The target is a flavodoxin-like domain-containing protein from Chloroflexota.

Target sequence: MSELPITKRILVVYASRGGTTGEIAEQIANTLRLKGLSVETATVKNVSNAGDYDAIVLGSAIYFRRMMPSAVRFIRQNVSALESCPVAVFSVGAQMRKPTPKNHALVEKWVRRGLRAYPNIQPIAVEHFAGAVAFRRLNVLWRVLLIITFGERGDWRDLNAVRSWVNQLYPQLVNAT

Starting minibinder sequence: NEVQAFIETVLDDVEEDEDADDMDDEDLDALMAMFAEALLEALATGDFAGALERFRRRYRRFRRQ

This is the structural model for those sequences.
Amino acid sequence: MSELPITKRILVVYASRGGTTGEIAEQIANTLRLKGLSVETATVKNVSNAGDYDAIVLGSAIYFRRMMPSAVRFIRQNVSALESCPVAVFSVGAQMRKPTPKNHALVEKWVRRGLRAYPNIQPIAVEHFAGAVAFRRLNVLWRVLLIITFGERGDWRDLNAVRSWVNQLYPQLVNAT
Amino acid sequence: NEVQAFIETVLDDVEEDEDADDMDDEDLDALMAMFAEALLEALATGDFAGALERFRRRYRRFRRQ
């Protein structure tokens, strides 16, 4: 049994509209748990007090070239906590199905838009991942739009990229807190 | 092509609209429904310019609520 870091509680919190962000959030959380950290996962709507955690990993799906409104609201409602501990941010969206520097820069711009009102929140890491279309979790109109835009189905997730990012993130979370 | 141009125009409109930063998740769902309905209309009629113009009118009223 590996020795756990004393008293560190990590929150992986996410906003999603189809569940693919939640799947990536769970993979991040599980990778951190395997490294010995105490990690809770929750949606942004199910977090009662972000100040209870020693570090926060915030994820959001990208729709209409923005983080989810509920992710931005979570930031606004927890500014004090997010200024006071290490924060990492990740996004999940279709733009990164082709992971070029141009597409990364576009998504970075869209994510940073949600942070621009809170300049004292300075994430220690920001990364952008491709997601998947999970038609069973979406209403009919969302399904129609996604089919027309992306075809029947698309799964562009890169679990190696997620794992690689978490490996880079882990020492930053441990050393900064 | 006309489908991609329609999609990009709608995404550009919403990206440039600073008042859209005030939407909640239910507003996002309503906006997606409006977008899907407009795209389906464009495909069924072949009138992408008309569908876009009707989407823009609905979007302006939607934002005021």
């Amino acid at each position: 049994m590996s020795e756990l870091p004393i008293t560190k509680r990590i929150l992986v919190v996410y906003a999603s509209r189809g569940g693919t962000t939640g799947e990536i959030a769970e993979q991040i959380a599980n990778t951190l748990r395997l490294k010995g950290l105490s990690v809770e996962t929750a949606t942004v709507k199910n977090v009662s007090n972000a100040g209870d955690y020693d570090a926060i990993v915030l994820g959001s799906a990208i729709y209409f070239r923005r983080m989810m409104p509920s992710a931005v609201r979570f930031i606004r409602q927890n500014v004090s906590a997010l200024e006071s501990c290490p924060v990492a941010v990740f996004s999940v969206g279709a733009q990164m199905r082709k992971p070029t520097p141009k597409n990364h820069a576009l998504v970075e711009k869209w994510v940073r838009r949600g942070l621009r009102a809170y300049p004292n929140i300075q994430p220690i890491a920001v990364e952008h991942f491709a997601g998947a279309v999970a038609f069973r979790r979406l209403n009919v109109l969302w399904r129609v739009l996604l089919i027309i835009t992306f075809g029947e189905r698309g799964d562009w997730r890169d679990l190696n990229a997620v794992r690689s990012w978490v490996n880079q993130l882990y020492p930053q979370l441990v050393n900064a807190t | 092509n006309e489908v991609q141009a329609f999609i990009e125009t709608v995404l550009d409109d919403v990206e440039e609209d600073e008042d859209a930063d005030d939407m909640d998740d239910e507003d996002l769902d309503a906006l997606m429904a409006m977008f899907a309905e407009a795209l389906l209309e464009a495909l069924a009629t072949g009138d992408f310019a008309g569908a876009l113009e009707r989407f823009r009118r609905r979007y302006r009223r939607f934002r005021r609520q």

Every structure and binding outcome described here is a computed prediction, with nothing measured in the laboratory.

We begin with Asp12Gln/Val14Asn/Glu15Tyr in the binder's first helix, which ranks worse than the starting design. Glu15 makes salt bridges to target Arg65 and Lys109 and a hydrogen bond to target Trp110. Tyrosine lies against these residues but loses those bonds. Gln12 likewise trades a salt bridge with target Arg65 for a hydrogen bond, while Asn14 adds a hydrogen bond to target Arg66. Removing negative charge from so basic a patch probably outweighs the gains.

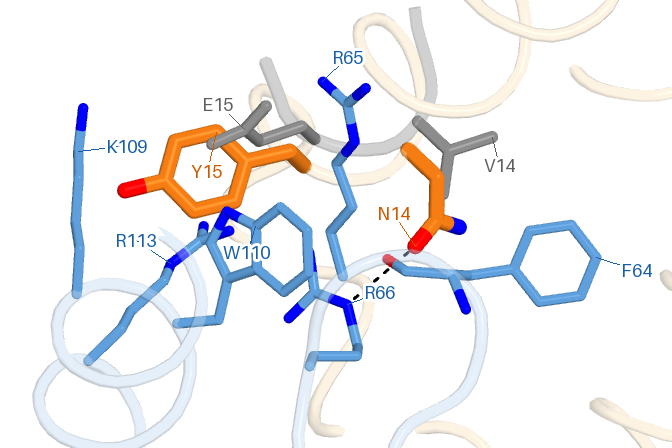
Glu15Tyr and Val14Asn, with old side chains in gray, new ones in orange, and target residues including Arg65, Arg66, Lys109 and Trp110 in blue. Throughout, dashed lines are the polar contacts of just the one model drawn; the text counts only contacts that most of the models share.

Back on the starting design, Asp21Glu is predicted to bind more weakly. From the binder's second helix, aspartate pairs with target Arg66, Arg113 and Arg116, whereas glutamate only grazes Arg66. The charge is unchanged, so the extra methylene seems to put the carboxylate out of position.

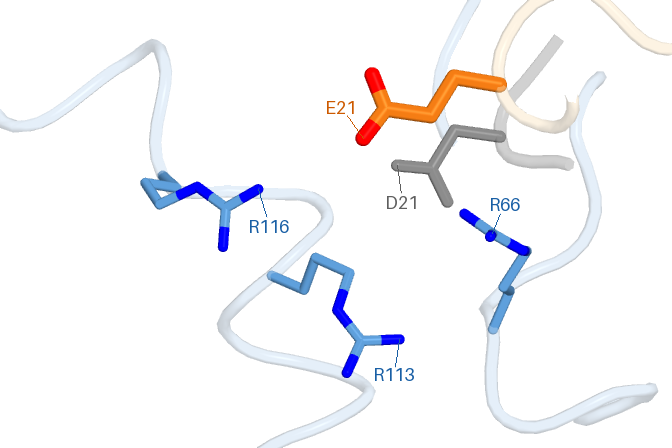
Asp21Glu with target Arg66, Arg113 and Arg116.

The next step, Met23Phe, ranks better and becomes the running best. This binder residue sits in the loop before the third helix, and either side chain makes only glancing contact with target Pro69. The contacts do not explain the gain.

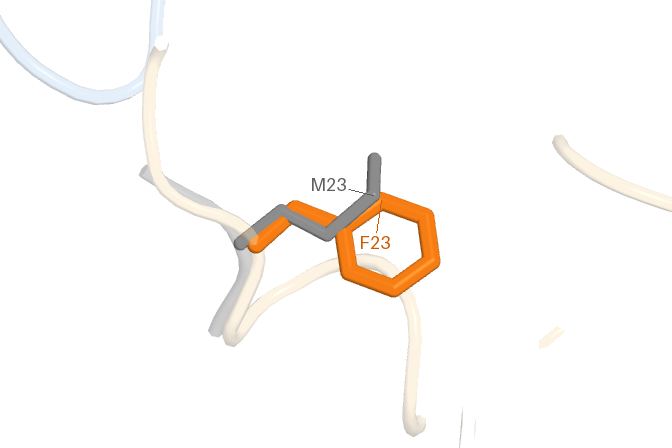
Met23Phe, with no target residue near enough to draw.

With Phe23 carried forward, Val3Thr/Glu18Pro/Glu41Ala ranks about the same and is set aside. Binder position 3 loses a faint contact with target Ile148, position 18 still brushes target Arg113, and position 41 has no lasting partner. Their marginal roles may be why the swaps pass unnoticed.

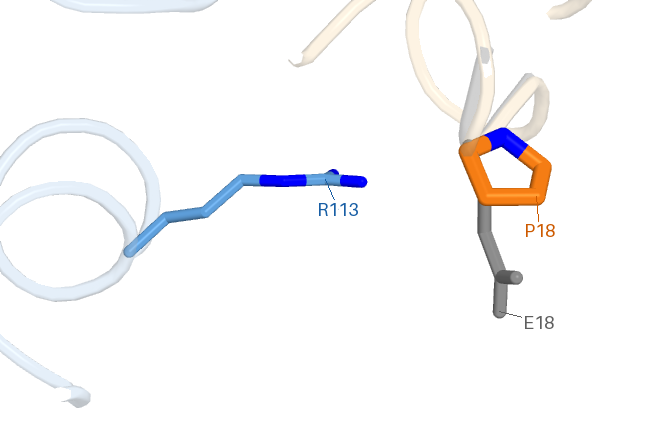
Glu18Pro with target Arg113.

Met32Leu/Met34Ile/Phe62Leu is about level with the running best by the score, and is not kept. In the binder's third helix, Met32 rests against target Phe64, Trp142 and Leu145. Leucine keeps Phe64 and exchanges the others for target Tyr63 and Phe135, apparently an even hydrophobic trade. Binder positions 34 and 62 have no stable contact with the target before or after.

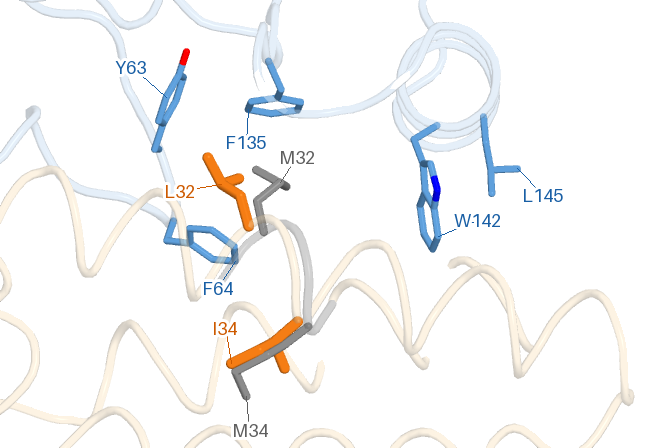
Met32Leu and Met34Ile with target Tyr63, Phe64, Phe135, Trp142 and Leu145.

Now take Asp24Thr/Met32Leu/Ala33Thr, which is predicted to bind more tightly, so these swaps join Phe23 in the running best. Here Leu32 reaches target Arg17 and Tyr63 while retaining Phe64 and Trp142. Along the same helix, binder Leu28 gains contact with target Phe64 and leaves Pro69, binder Ala36 meets target Trp142, and binder Leu40 meets target Leu145. Both threonines only skim the target. The helix may sit better on the hydrophobic surface, but no single swap can take the credit.

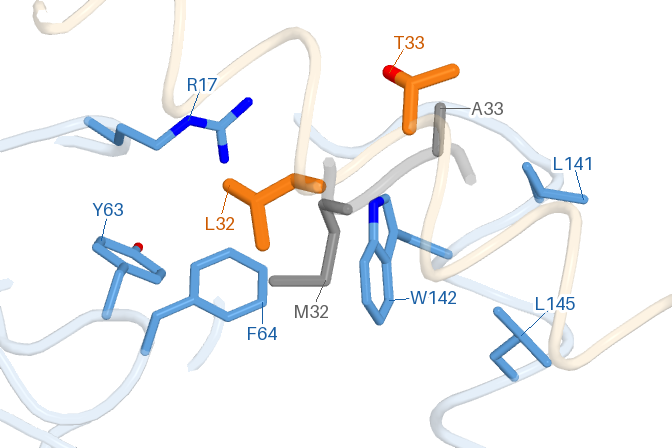
Met32Leu and Ala33Thr with target Arg17, Tyr63, Phe64, Leu141, Trp142 and Leu145.

Against this new running best, Val14Ser/Phe23Lys/Asp29Arg ranks far worse. The variant cannot be placed reliably on the target, so we have only the old contacts to go on. Val14 leans on target Phe64, Phe23 lies at the fringe near target Arg73, and Asp29 pairs with target Arg17. Losing a hydrophobic contact while bringing positive charges toward arginines is a plausible cause.

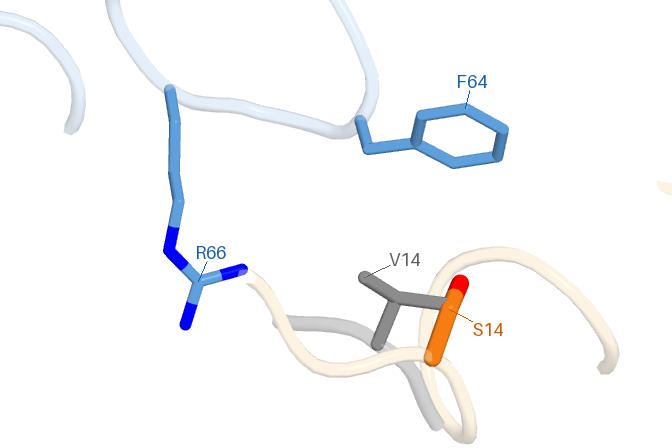
Val14Ser laid onto the earlier design's pose, with target Phe64 and Arg66.

Asp12Pro/Asp17Glu/Asp25Tyr is far inferior by the score, and its placement is also uncertain. In the running best, Asp12 pairs with target Arg65, and Asp17, in a loop, has a backbone hydrogen bond with target Arg66. Asp25 forms a salt bridge to target Lys45 and hydrogen bonds to target Ser70. A bulky, neutral tyrosine is unlikely to reproduce that network, and proline may disrupt the first helix.

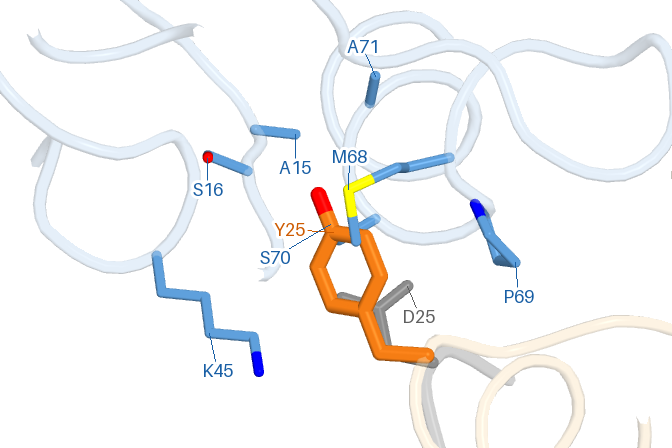
Asp25Tyr laid onto the earlier design's pose, with target residues including Lys45, Met68, Pro69 and Ser70.

On its own, Asp12Trp is predicted to bind more weakly. The salt bridge to target Arg65 gives way to a passing touch. Tryptophan can stack against arginine, but here the negative charge appears more useful.

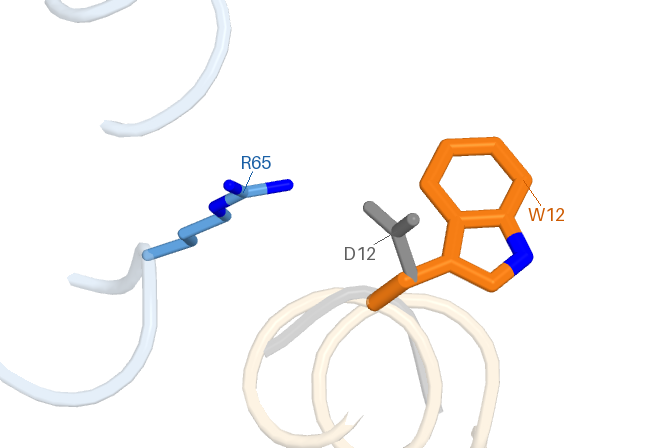
Asp12Trp with target Arg65.

With Leu31His, in the third helix, the design ranks far worse. Both side chains contact target Phe64, so the partner alone does not account for the drop. Histidine is more polar and differently shaped, and probably makes a poor cover for that nonpolar ring.

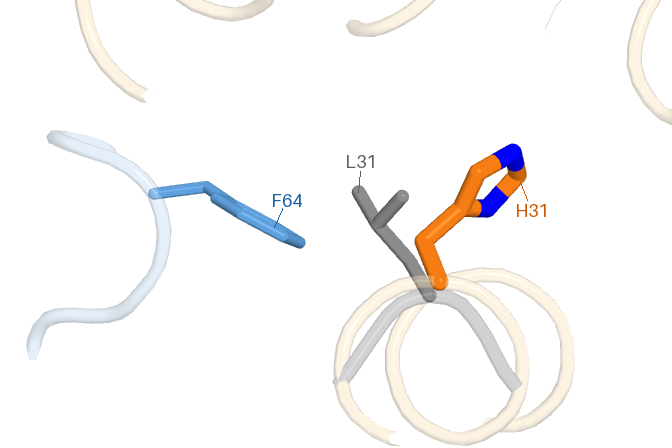
Leu31His with target Phe64.

One helical turn along, Phe35Ser is predicted to bind far more weakly. Phe35 nestles against target Phe64 and Trp142, and with serine there is no trustworthy arrangement of the complex. A small hydroxyl side chain presumably leaves a gap between those aromatic residues.

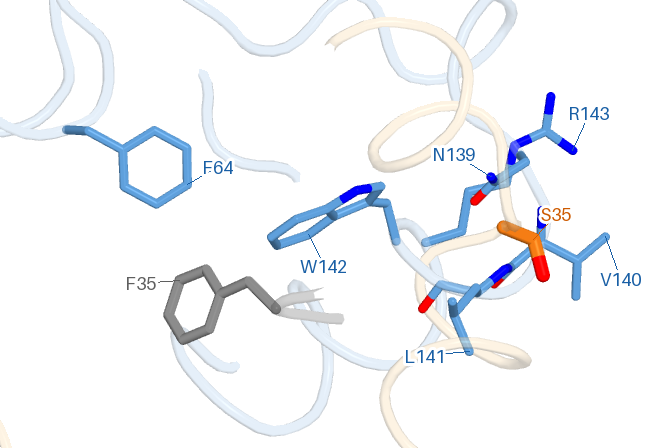
Phe35Ser laid onto the earlier design's pose, with target residues including Phe64, Leu141 and Trp142.

The step Asp21Pro/Asp29Asn/Leu31Ala comes out far inferior by the score. Pro21 gives up the salt bridges to target Arg66, Arg113 and Arg116. Asn29 holds target Arg17 by a hydrogen bond in place of a salt bridge, and Ala31 still meets target Phe64, though with a smaller side chain. Binder Glu15 also trades its bonds to target Lys109 and Trp110 for a salt bridge to Arg113. Lost charge and lost hydrophobic bulk may both contribute.

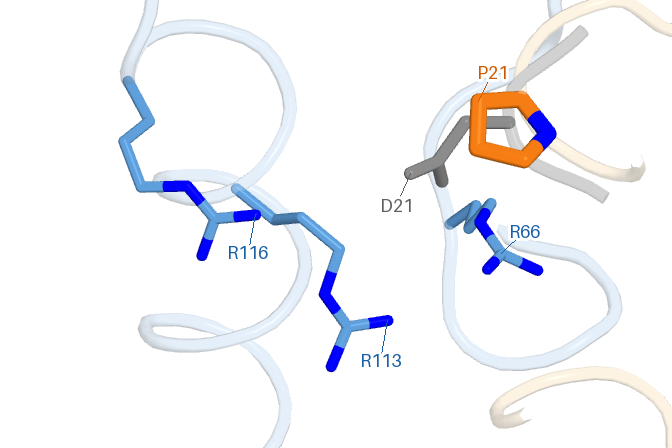
Asp21Pro with target Arg66, Arg113 and Arg116.

Asp29Ile ranks worse. Isoleucine lies alongside target Arg17 but cannot pair with its charge as aspartate does. Nearby, binder Asp25 loses its salt bridge to target Lys45, and binder Leu32 loses touch with target Arg17, suggesting that the acid at 29 helps hold this region in place.

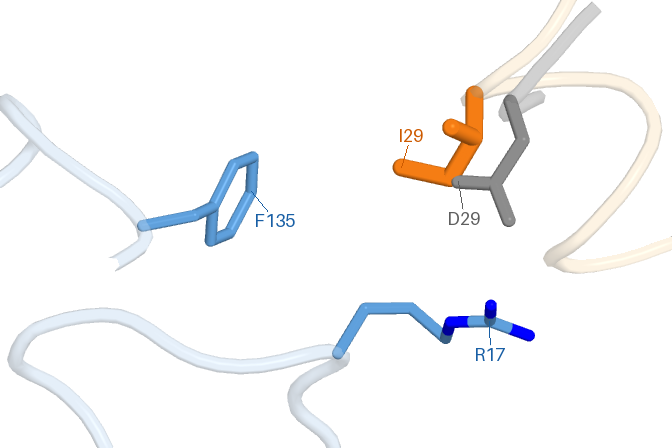
Asp29Ile with target Arg17 and Phe135.

For Leu11Phe/Phe35His/Leu39Asn, predicted binding is far weaker. The target partners stay the same: Phe64 and Arg65 for binder position 11, Phe64 and Trp142 for 35, and Leu145 for 39. Binder Glu15 does lose a backbone hydrogen bond with target Arg66. Polar side chains at 35 and 39 likely suit their hydrophobic neighbours poorly, though the larger residue at 11 could share the blame.

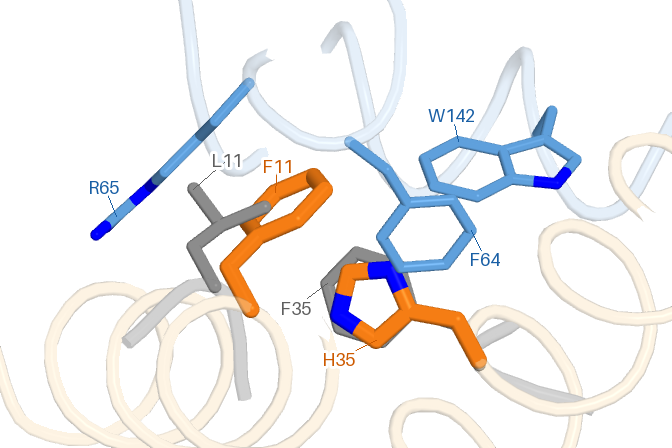
Leu11Phe and Phe35His with target Phe64, Arg65 and Trp142.

Leu11Phe/Leu32Phe/Phe35Trp is inferior to the running best by the score. Phe11 keeps the same partners, Phe32 loses target Arg17, and Trp35 leaves target Phe64 and Trp142 for Thr149. New hydrogen bonds form with target Tyr63, but binder Asp25 no longer pairs with target Lys45. Every swap adds bulk, so crowding is a reasonable interpretation.

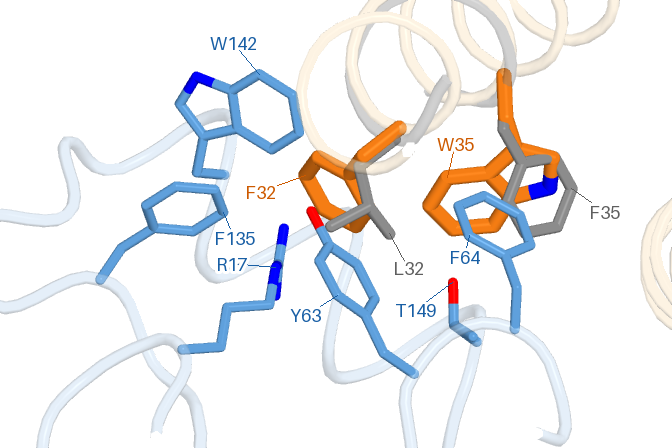
Leu32Phe and Phe35Trp with target Arg17, Tyr63, Phe64, Phe135, Trp142 and Thr149.

The best design overall therefore carries Met23Phe/Asp24Thr/Met32Leu/Ala33Thr. It ranks far better than the start, and its interface is predicted with confidence.

Final sequence: NEVQAFIETVLDDVEEDEDADDFTDEDLDALLTMFAEALLEALATGDFAGALERFRRRYRRFRRQ

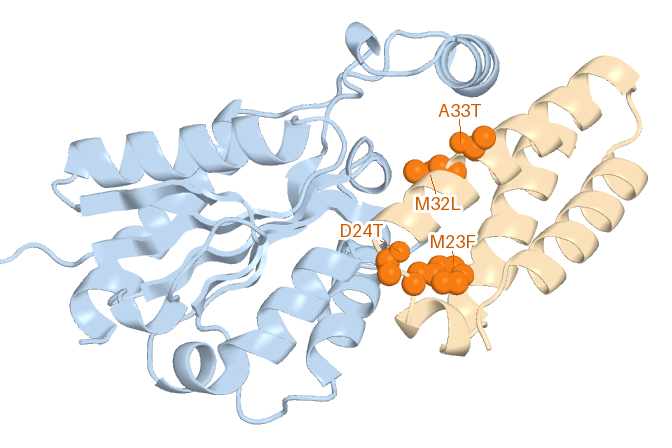
The whole final complex, with the target in pale blue, the binder in pale orange, and side chains that differ from the start as orange spheres.

So what does this target want from a binder? The predictions favor a well-fitted hydrophobic face surrounded by acids. Binder Leu11, Val14, Leu28, Leu31, Leu32 and Phe35 gather around target Phe64, while binder Ala36, Leu39 and Leu40 extend that face over target Leu141, Trp142 and Leu145. Single swaps make the strongest case for leucine at 31 and phenylalanine at 35.

Around that face, binder Glu8, Asp12 and Glu15 pair with target Arg65, and Glu15 also reaches target Lys109. Binder Asp21 meets the target's cluster of Arg66, Arg113 and Arg116, binder Asp25 engages target Lys45 and Ser70, and binder Asp29 pairs with target Arg17. At the binder's edge, the predictions favor Phe23, and Thr24 and Thr33 in combination with Leu32, although those edge residues hardly reach the target.

To preserve predicted binding, avoid neutralizing or reversing the interface acids, lengthening the aspartate at 21, putting polar residues into the hydrophobic face, or enlarging several of its side chains at once.